Researcher: The binder covers a mostly helical face of a bacterial GYD domain-containing protein, along with the edge of a neighbouring strand.

The target sequence is MPKFVMLSTLGPDGHARLRDSPERLREVNADVESMGVKVLEQFALLGQWDFLNILEAPDELTMAKVATTLAARGTLKTMTLTAIDVEDFIATMGGGVGSGPEA

The starting 75-residue minibinder is SPSRWVRNVVEQALQMPERLRSVAIDVLIDIVKEEGISQEEIDYVISALERKGMSPSELRKIRSTLERLLREQSQ

Computed backbone of the complex, before any changes:
């Protein structure tokens, strides 16, 4: 199942709610998962982004719907990137030149 | 000025690759059917998409849809 990286910032509503009750992040995660996405890893960030998520979802259309729904609710503003395992990426680029068994 | 949910959806749509932008527009339309929309908000949406380079024919279709929904909410 494809993986995605989601960088996000709290919207005004999300900022107020998390400041008062940080555990409400679990509700946001449950909401996201109810839309067919699985949260594999999650980190709070220091800087202009508030959170990084590693996600699994069936396709990029599912991710686009999740991202837009979160934005409409004022929960999160997100940037979503398709993630390719680095070893798969290397194999794809190497396959063009016939990577051998020499390792 | 445009409501916050409208601005949030448009900003999200503008960050998407062009091939996915229609998903965000469909979400916007679904919410408009429930929440309504003002002419000012329609103008905001169209202007933002135009600045991102959406074609005039696509913009006319989106504007027509939103203006129809606005008229229906006023009846």
């Amino acid at each position: 199942m494809p993986k995605f990286v989601m960088l996000s910032t709290l919207g005004p509503d999300g900022h107020a709610r998390l400041r008062d009750s940080p555990e409400r992040l679990r509700e946001v995660n449950a909401d996201v998962e109810s839309m067919g996405v699985k949260v594999l890893e999650q980190f709070a960030l220091l800087g202009q982004w508030d959170f990084l998520n590693i996600l699994e979802a069936p396709d990029e259309l599912t991710m686009a719907k999740v991202a837009t729904t979160l934005a409409a609710r004022g929960t999160l503003k997100t940037m979503t990137l398709t993630a390719i395992d680095v070893e798969d990426f290397i194999a794809t680029m190497g396959g063009g030149v016939g990577s051998g068994p020499e390792a | 000025s445009p409501s916050r949910w409208v601005r949030n959806v448009v900003e999200q749509a503008l960050q998407m690759p062009e091939r996915l932008r229609s998903v965000a527009i469909d979400v916007l339309i679904d919410i408009v059917k429930e929440e309504g929309i003002s002419q000012e908000e329609i103008d905001y949406v169209i202007s933002a998409l135009e600045r991102k380079g959406m074609s005039p024919s696509e913009l006319r279709k989106i504007r027509s849809t939103l203006e129809r929904l606005l008229r229906e909410q006023s009846q």

How do they meet?

Modeller: The binder's first two helices lie against the target helix carrying E60, A64, T68 and A72, and reach strand residues K77 and T78. Every structure and binding effect here, however plausible, is computed rather than measured.

Researcher: Can the R4Y+W5R+R19N mutant out-bind the starting design?

Modeller: No, it is predicted to fall far short. Binder R4 and R19 originally form salt bridges with target D13 and E60, while W5 rests against target A72. The mutant has no reliable placement, perhaps because both charge pairs and an aromatic contact go together.

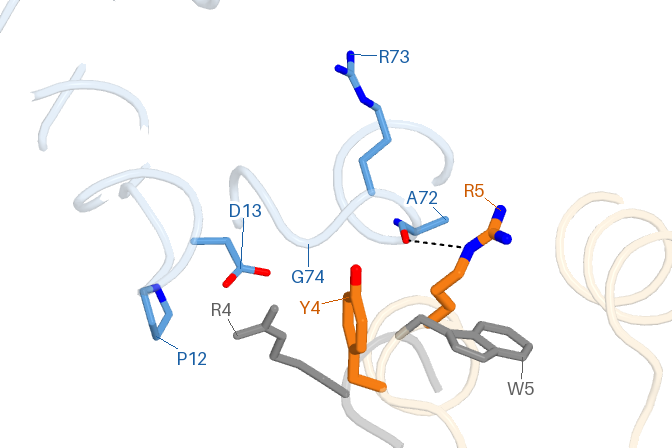
W5R and R4Y near target D13 and A72, with old side chains gray, new ones orange and target residues blue. Each close-up shows one of several predicted models, with close polar atoms joined by dashes; the text counts only contacts that most of the models share.

Researcher: I need a binder at least as good as the running best, still the starting design. Does P17E+V23A+E67R clear that bar?

Modeller: Yes, it is predicted to surpass it and becomes the running best. In helix 2, valine 23 touches target A64 and K65, whereas alanine touches L61 and K65. A smaller side chain may let the helices sit closer, but the loop and helix 4 substitutions, neither in lasting contact with the target, could also contribute.

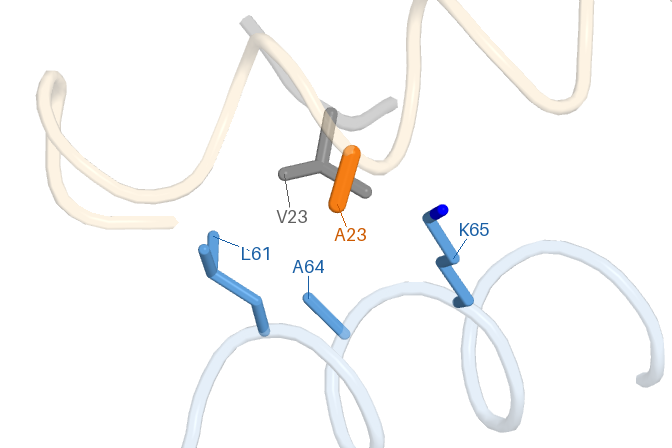
V23A beside target L61, A64 and K65.

Researcher: Does Q12Y+L20Q+A24Q give better affinity than the running best?

Modeller: No, much poorer predicted affinity, with no dependable pose. Binder Q12 in helix 1 normally lies against target A67 and A71 and hydrogen-bonds to T78, including its backbone. Tyrosine probably cannot reproduce that geometry. The glutamines also put polar groups where L20 meets target E60 and L61, and A24 meets T68.

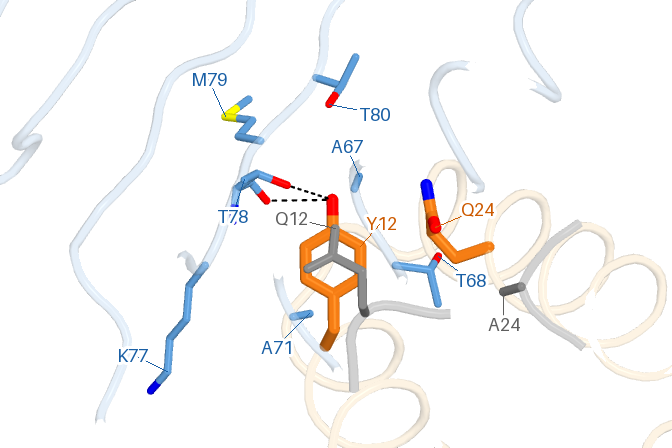
Q12Y and A24Q near target A67, T68, A71 and T78.

Researcher: Comment on whether R4A+V9I+Q12N favours or disfavours binding.

Modeller: It disfavours binding in the predictions. Isoleucine keeps valine's contacts with target T68 and A72, and R4A removes only a marginal contact. Asparagine retains target A71 but loses A67 and the T78 hydrogen bonds, suggesting it is one carbon too short. Binder L20 also loses target L61.

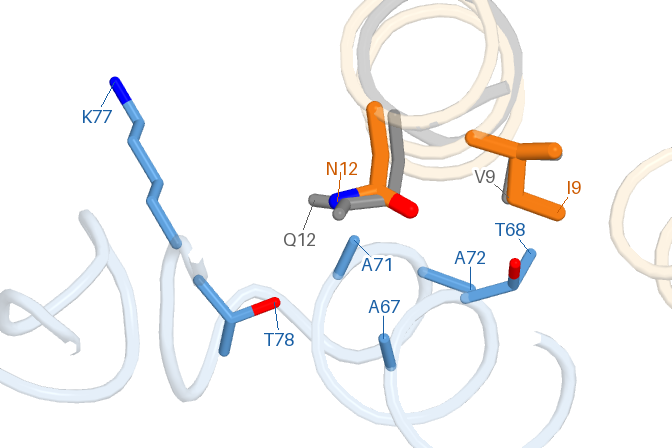
Q12N and V9I facing target T68, A71, A72 and T78.

Researcher: Can Q12H+R19F+S22A out-bind the running best?

Modeller: No, the prediction is far worse, and the placement becomes uncertain. Histidine replaces the amide that bonds to target T78, and phenylalanine cannot pair with target E60. Either seems likelier to matter than binder S22, which only grazes target L61.

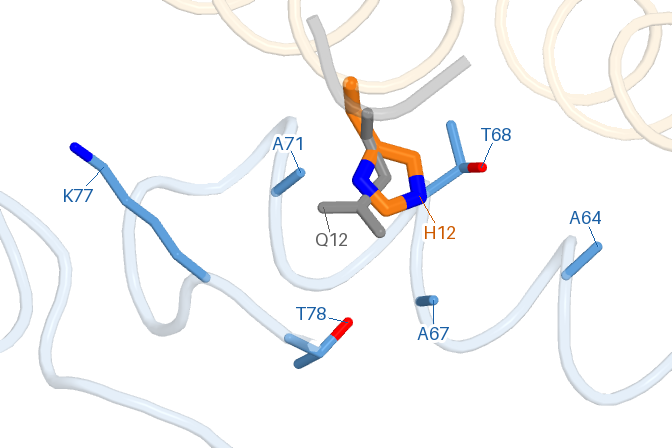
Q12H near target A67, A71 and T78.

Researcher: Is V9A+A24I at least as good as the running best?

Modeller: No, it is expected to fall well short, with no trustworthy pose. Both original binder residues touch target T68, and V9 also reaches A72. Shrinking one may leave a gap, while enlarging the other may crowd the threonine.

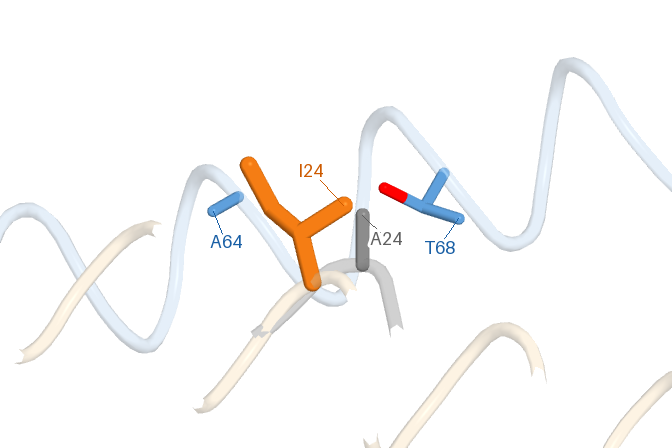
A24I beside target A64 and T68.

Researcher: Does I31F+E41D improve affinity?

Modeller: Yes, predicted affinity is better, so both substitutions carry forward. Isoleucine 31 in helix 2 only brushes target A72, whereas phenylalanine spreads across T69, A72 and R73. That broader contact is the likely reason, though the effect of D41, off the interface in helix 3, isn't separated.

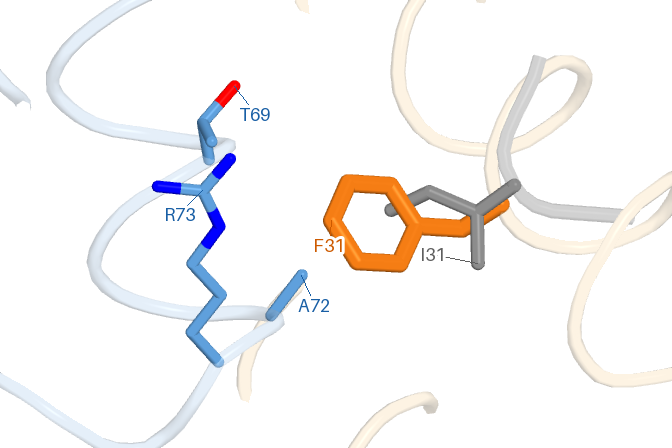
I31F against target T69, A72 and R73.

Researcher: Does Q15Y+A24Y+V27L favour or disfavour binding?

Modeller: It strongly disfavours predicted binding, and no convincing pose emerges. Binder Q15 only skims target T78, but A24 sits against T68, and V27 against K65 and T68. Enlarging both helix 2 residues plausibly pushes the helices apart.

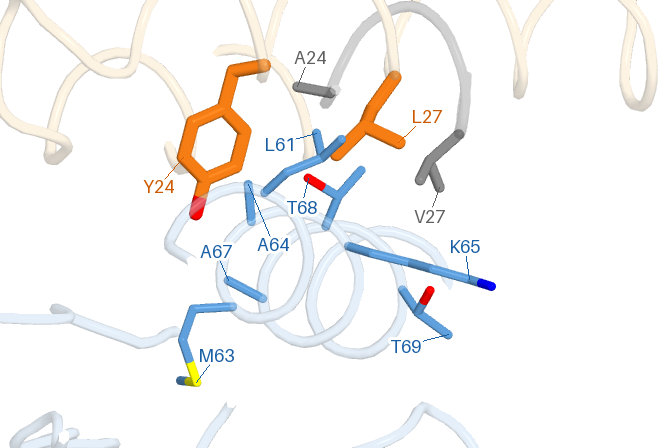
V27L and A24Y near target A64, K65 and T68.

Researcher: Can Q12H+R19V+L20F beat the running best?

Modeller: No, it is predicted to trail far behind, without a settled placement. It replaces the binder's partners for target T78 and E60, and puts a ring where leucine fits against E60 and L61. Both Q12H mutants also lose R19, so histidine's own cost is unclear.

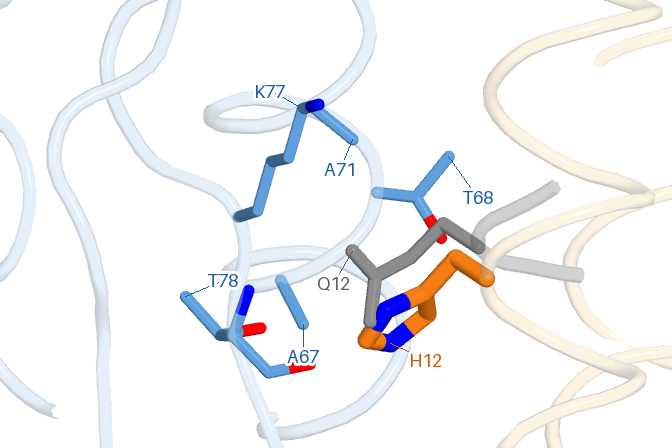
Q12H with target A71, K77 and T78.

Researcher: I need at least a match for the running best. Does M16Y+L20Y+A23Q deliver?

Modeller: No, it misses by a wide margin in the predictions, and its pose is unreliable. Binder M16 in the loop covers target A64, L20 covers E60 and L61, and A23 meets K65. All three grow and gain polar groups, which this patch may struggle to accommodate.

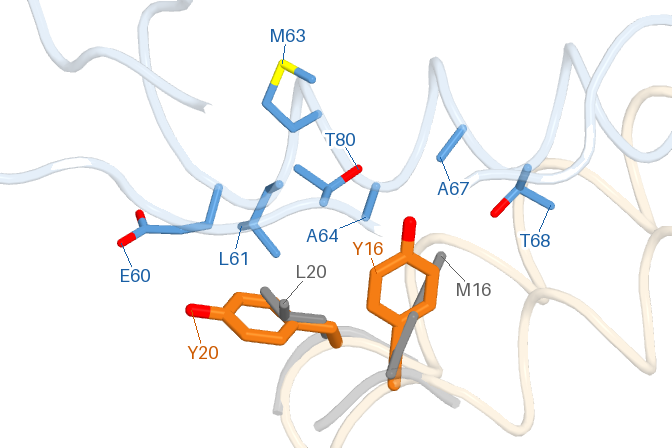
M16Y and L20Y near target E60, L61 and A64.

Researcher: Does Q12A+L20D+A23Y bring better affinity?

Modeller: No, computed affinity is much poorer, with no clear docking position. Alanine has no side-chain group to hydrogen-bond with target T78, aspartate may repel target E60, and tyrosine adds bulk beside target K65.

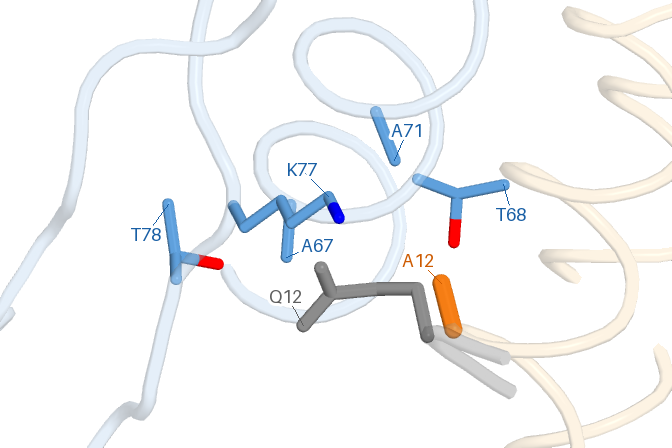
Q12A near target A67, A71 and T78.

Researcher: How does Q12E+F31Y affect binding?

Modeller: It is predicted to disfavour it. Glutamate keeps target A67, A71 and one hydrogen bond to T78, but loses the backbone bond, plausibly because it lacks glutamine's donor group. Tyrosine keeps target A72 and hydrogen-bonds to R73, but gives up phenylalanine's packing with T69 and R73. Either change could be costly.

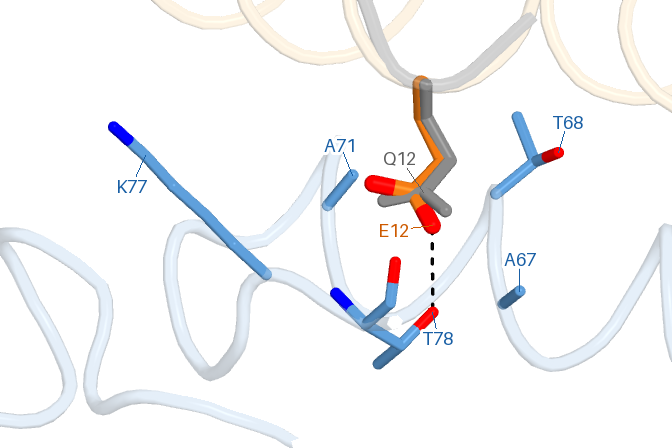
Q12E beside target A67, A71 and T78.

Researcher: Can R4F+E11Q+F31G out-bind the running best?

Modeller: No, it falls far short in the model. Phenylalanine 4 keeps target P12 and adds G74, and binder A23 gains target A64. However, E11Q drops a faint contact with target K77, and glycine abandons T69, A72 and R73. Losing that ring, and perhaps helix stability, probably outweighs the gains.

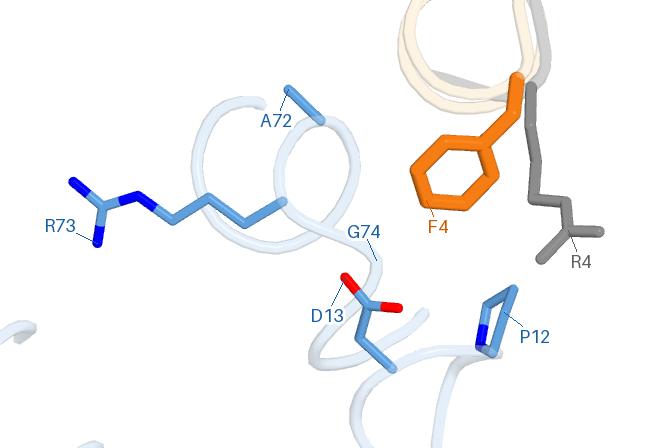
R4F near target P12 and G74.

Researcher: Does V9W+E35R+S57E at least equal the running best?

Modeller: Yes, it is predicted to exceed it and takes its place. Tryptophan keeps target T68 but loses A72, R35 in helix 2 grazes target A72 and R73, and E57 in helix 4 stays off the interface. Binder A23 gains target L61 and A64, while N8, Q12 and A24 lose contact with target A71, A67 and T68, respectively. These mixed changes don't clearly explain the improvement.

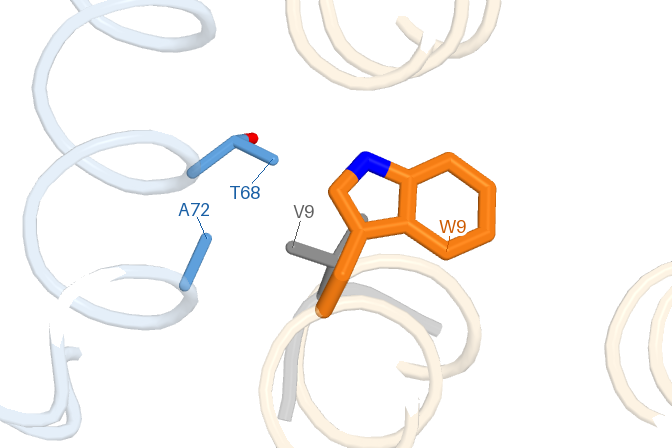
V9W beside target T68 and A72.

Researcher: Does Q15L+F31A+R35Q give better affinity?

Modeller: No, far poorer modelled affinity. Leucine 15 skims target T78 as glutamine does, but positions 31 and 35 both disengage. Binder Q12 gains target A67 and T68, and M16 gains T68 as W9 loses it. As with glycine, removing the ring at 31 is the likeliest cause.

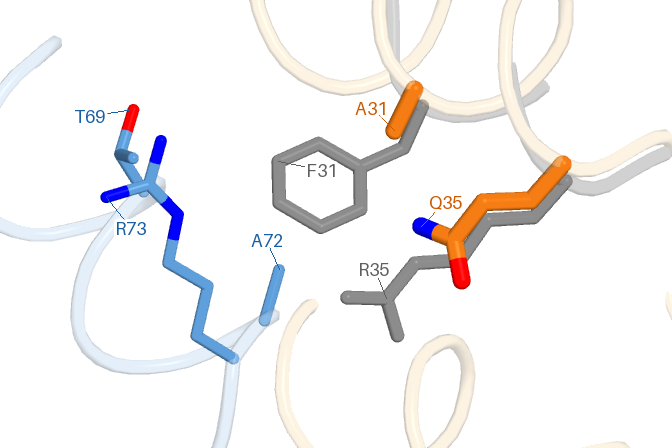
F31A and R35Q near target T69, A72 and R73.

Researcher: Comment on whether L20F+A23Y favours or disfavours binding.

Modeller: It strongly disfavours binding, as computed. Phenylalanine keeps target E60 and adds L61, but tyrosine keeps only L61, losing A64 and K65. Binder Q12 gains target A67 and T68, and M16 gains T68. The two rings may shift the binder into a poorer fit despite those additions.

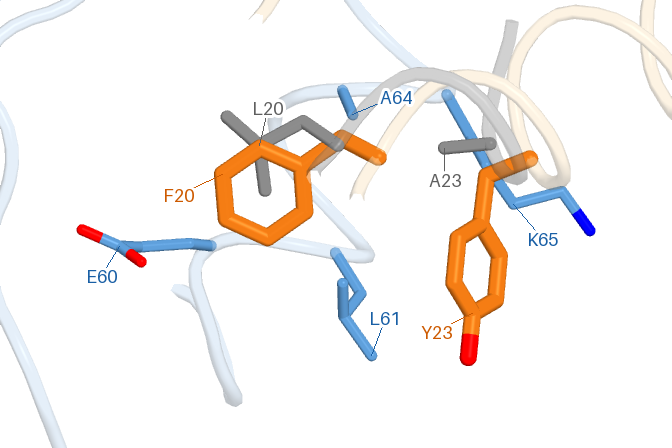
L20F and A23Y facing target E60, L61, A64 and K65.

Researcher: Which design is best overall?

Modeller: The one combining P17E+V23A+E67R, I31F+E41D and V9W+E35R+S57E. It is predicted to bind far better than the start, with a confidently modelled interface.

Its sequence is SPSRWVRNWVEQALQMEERLRSAAIDVLIDFVKERGISQEDIDYVISALERKGMSPEELRKIRSTLRRLLREQSQ

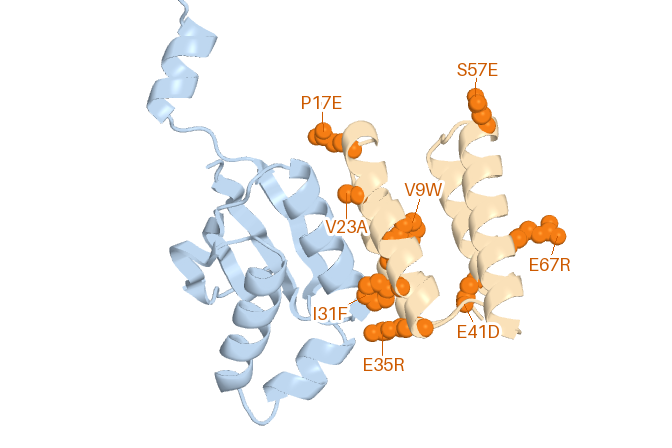
The whole final complex, with the target pale blue, the binder pale orange and side chains that differ from the start as orange spheres.

Researcher: What does this target want from a binder?

Modeller: The predictions favour glutamine at binder position 12, hydrogen-bonding to target T78, and phenylalanine at 31, covering target T69, A72 and R73. Between them, binder W5, W9, M16, L20 and V27 provide nonpolar contact along the target helix, with small alanines at 23 and 24. Binder E11, R19 and D26 form salt bridges with target K77, E60 and K65, respectively.

They argue against replacing Q12 or R19, shrinking F31, putting aromatic or polar residues at 20, and enlarging 23 or 24. Because every mutant combines substitutions, these preferences are inferred from recurring patterns.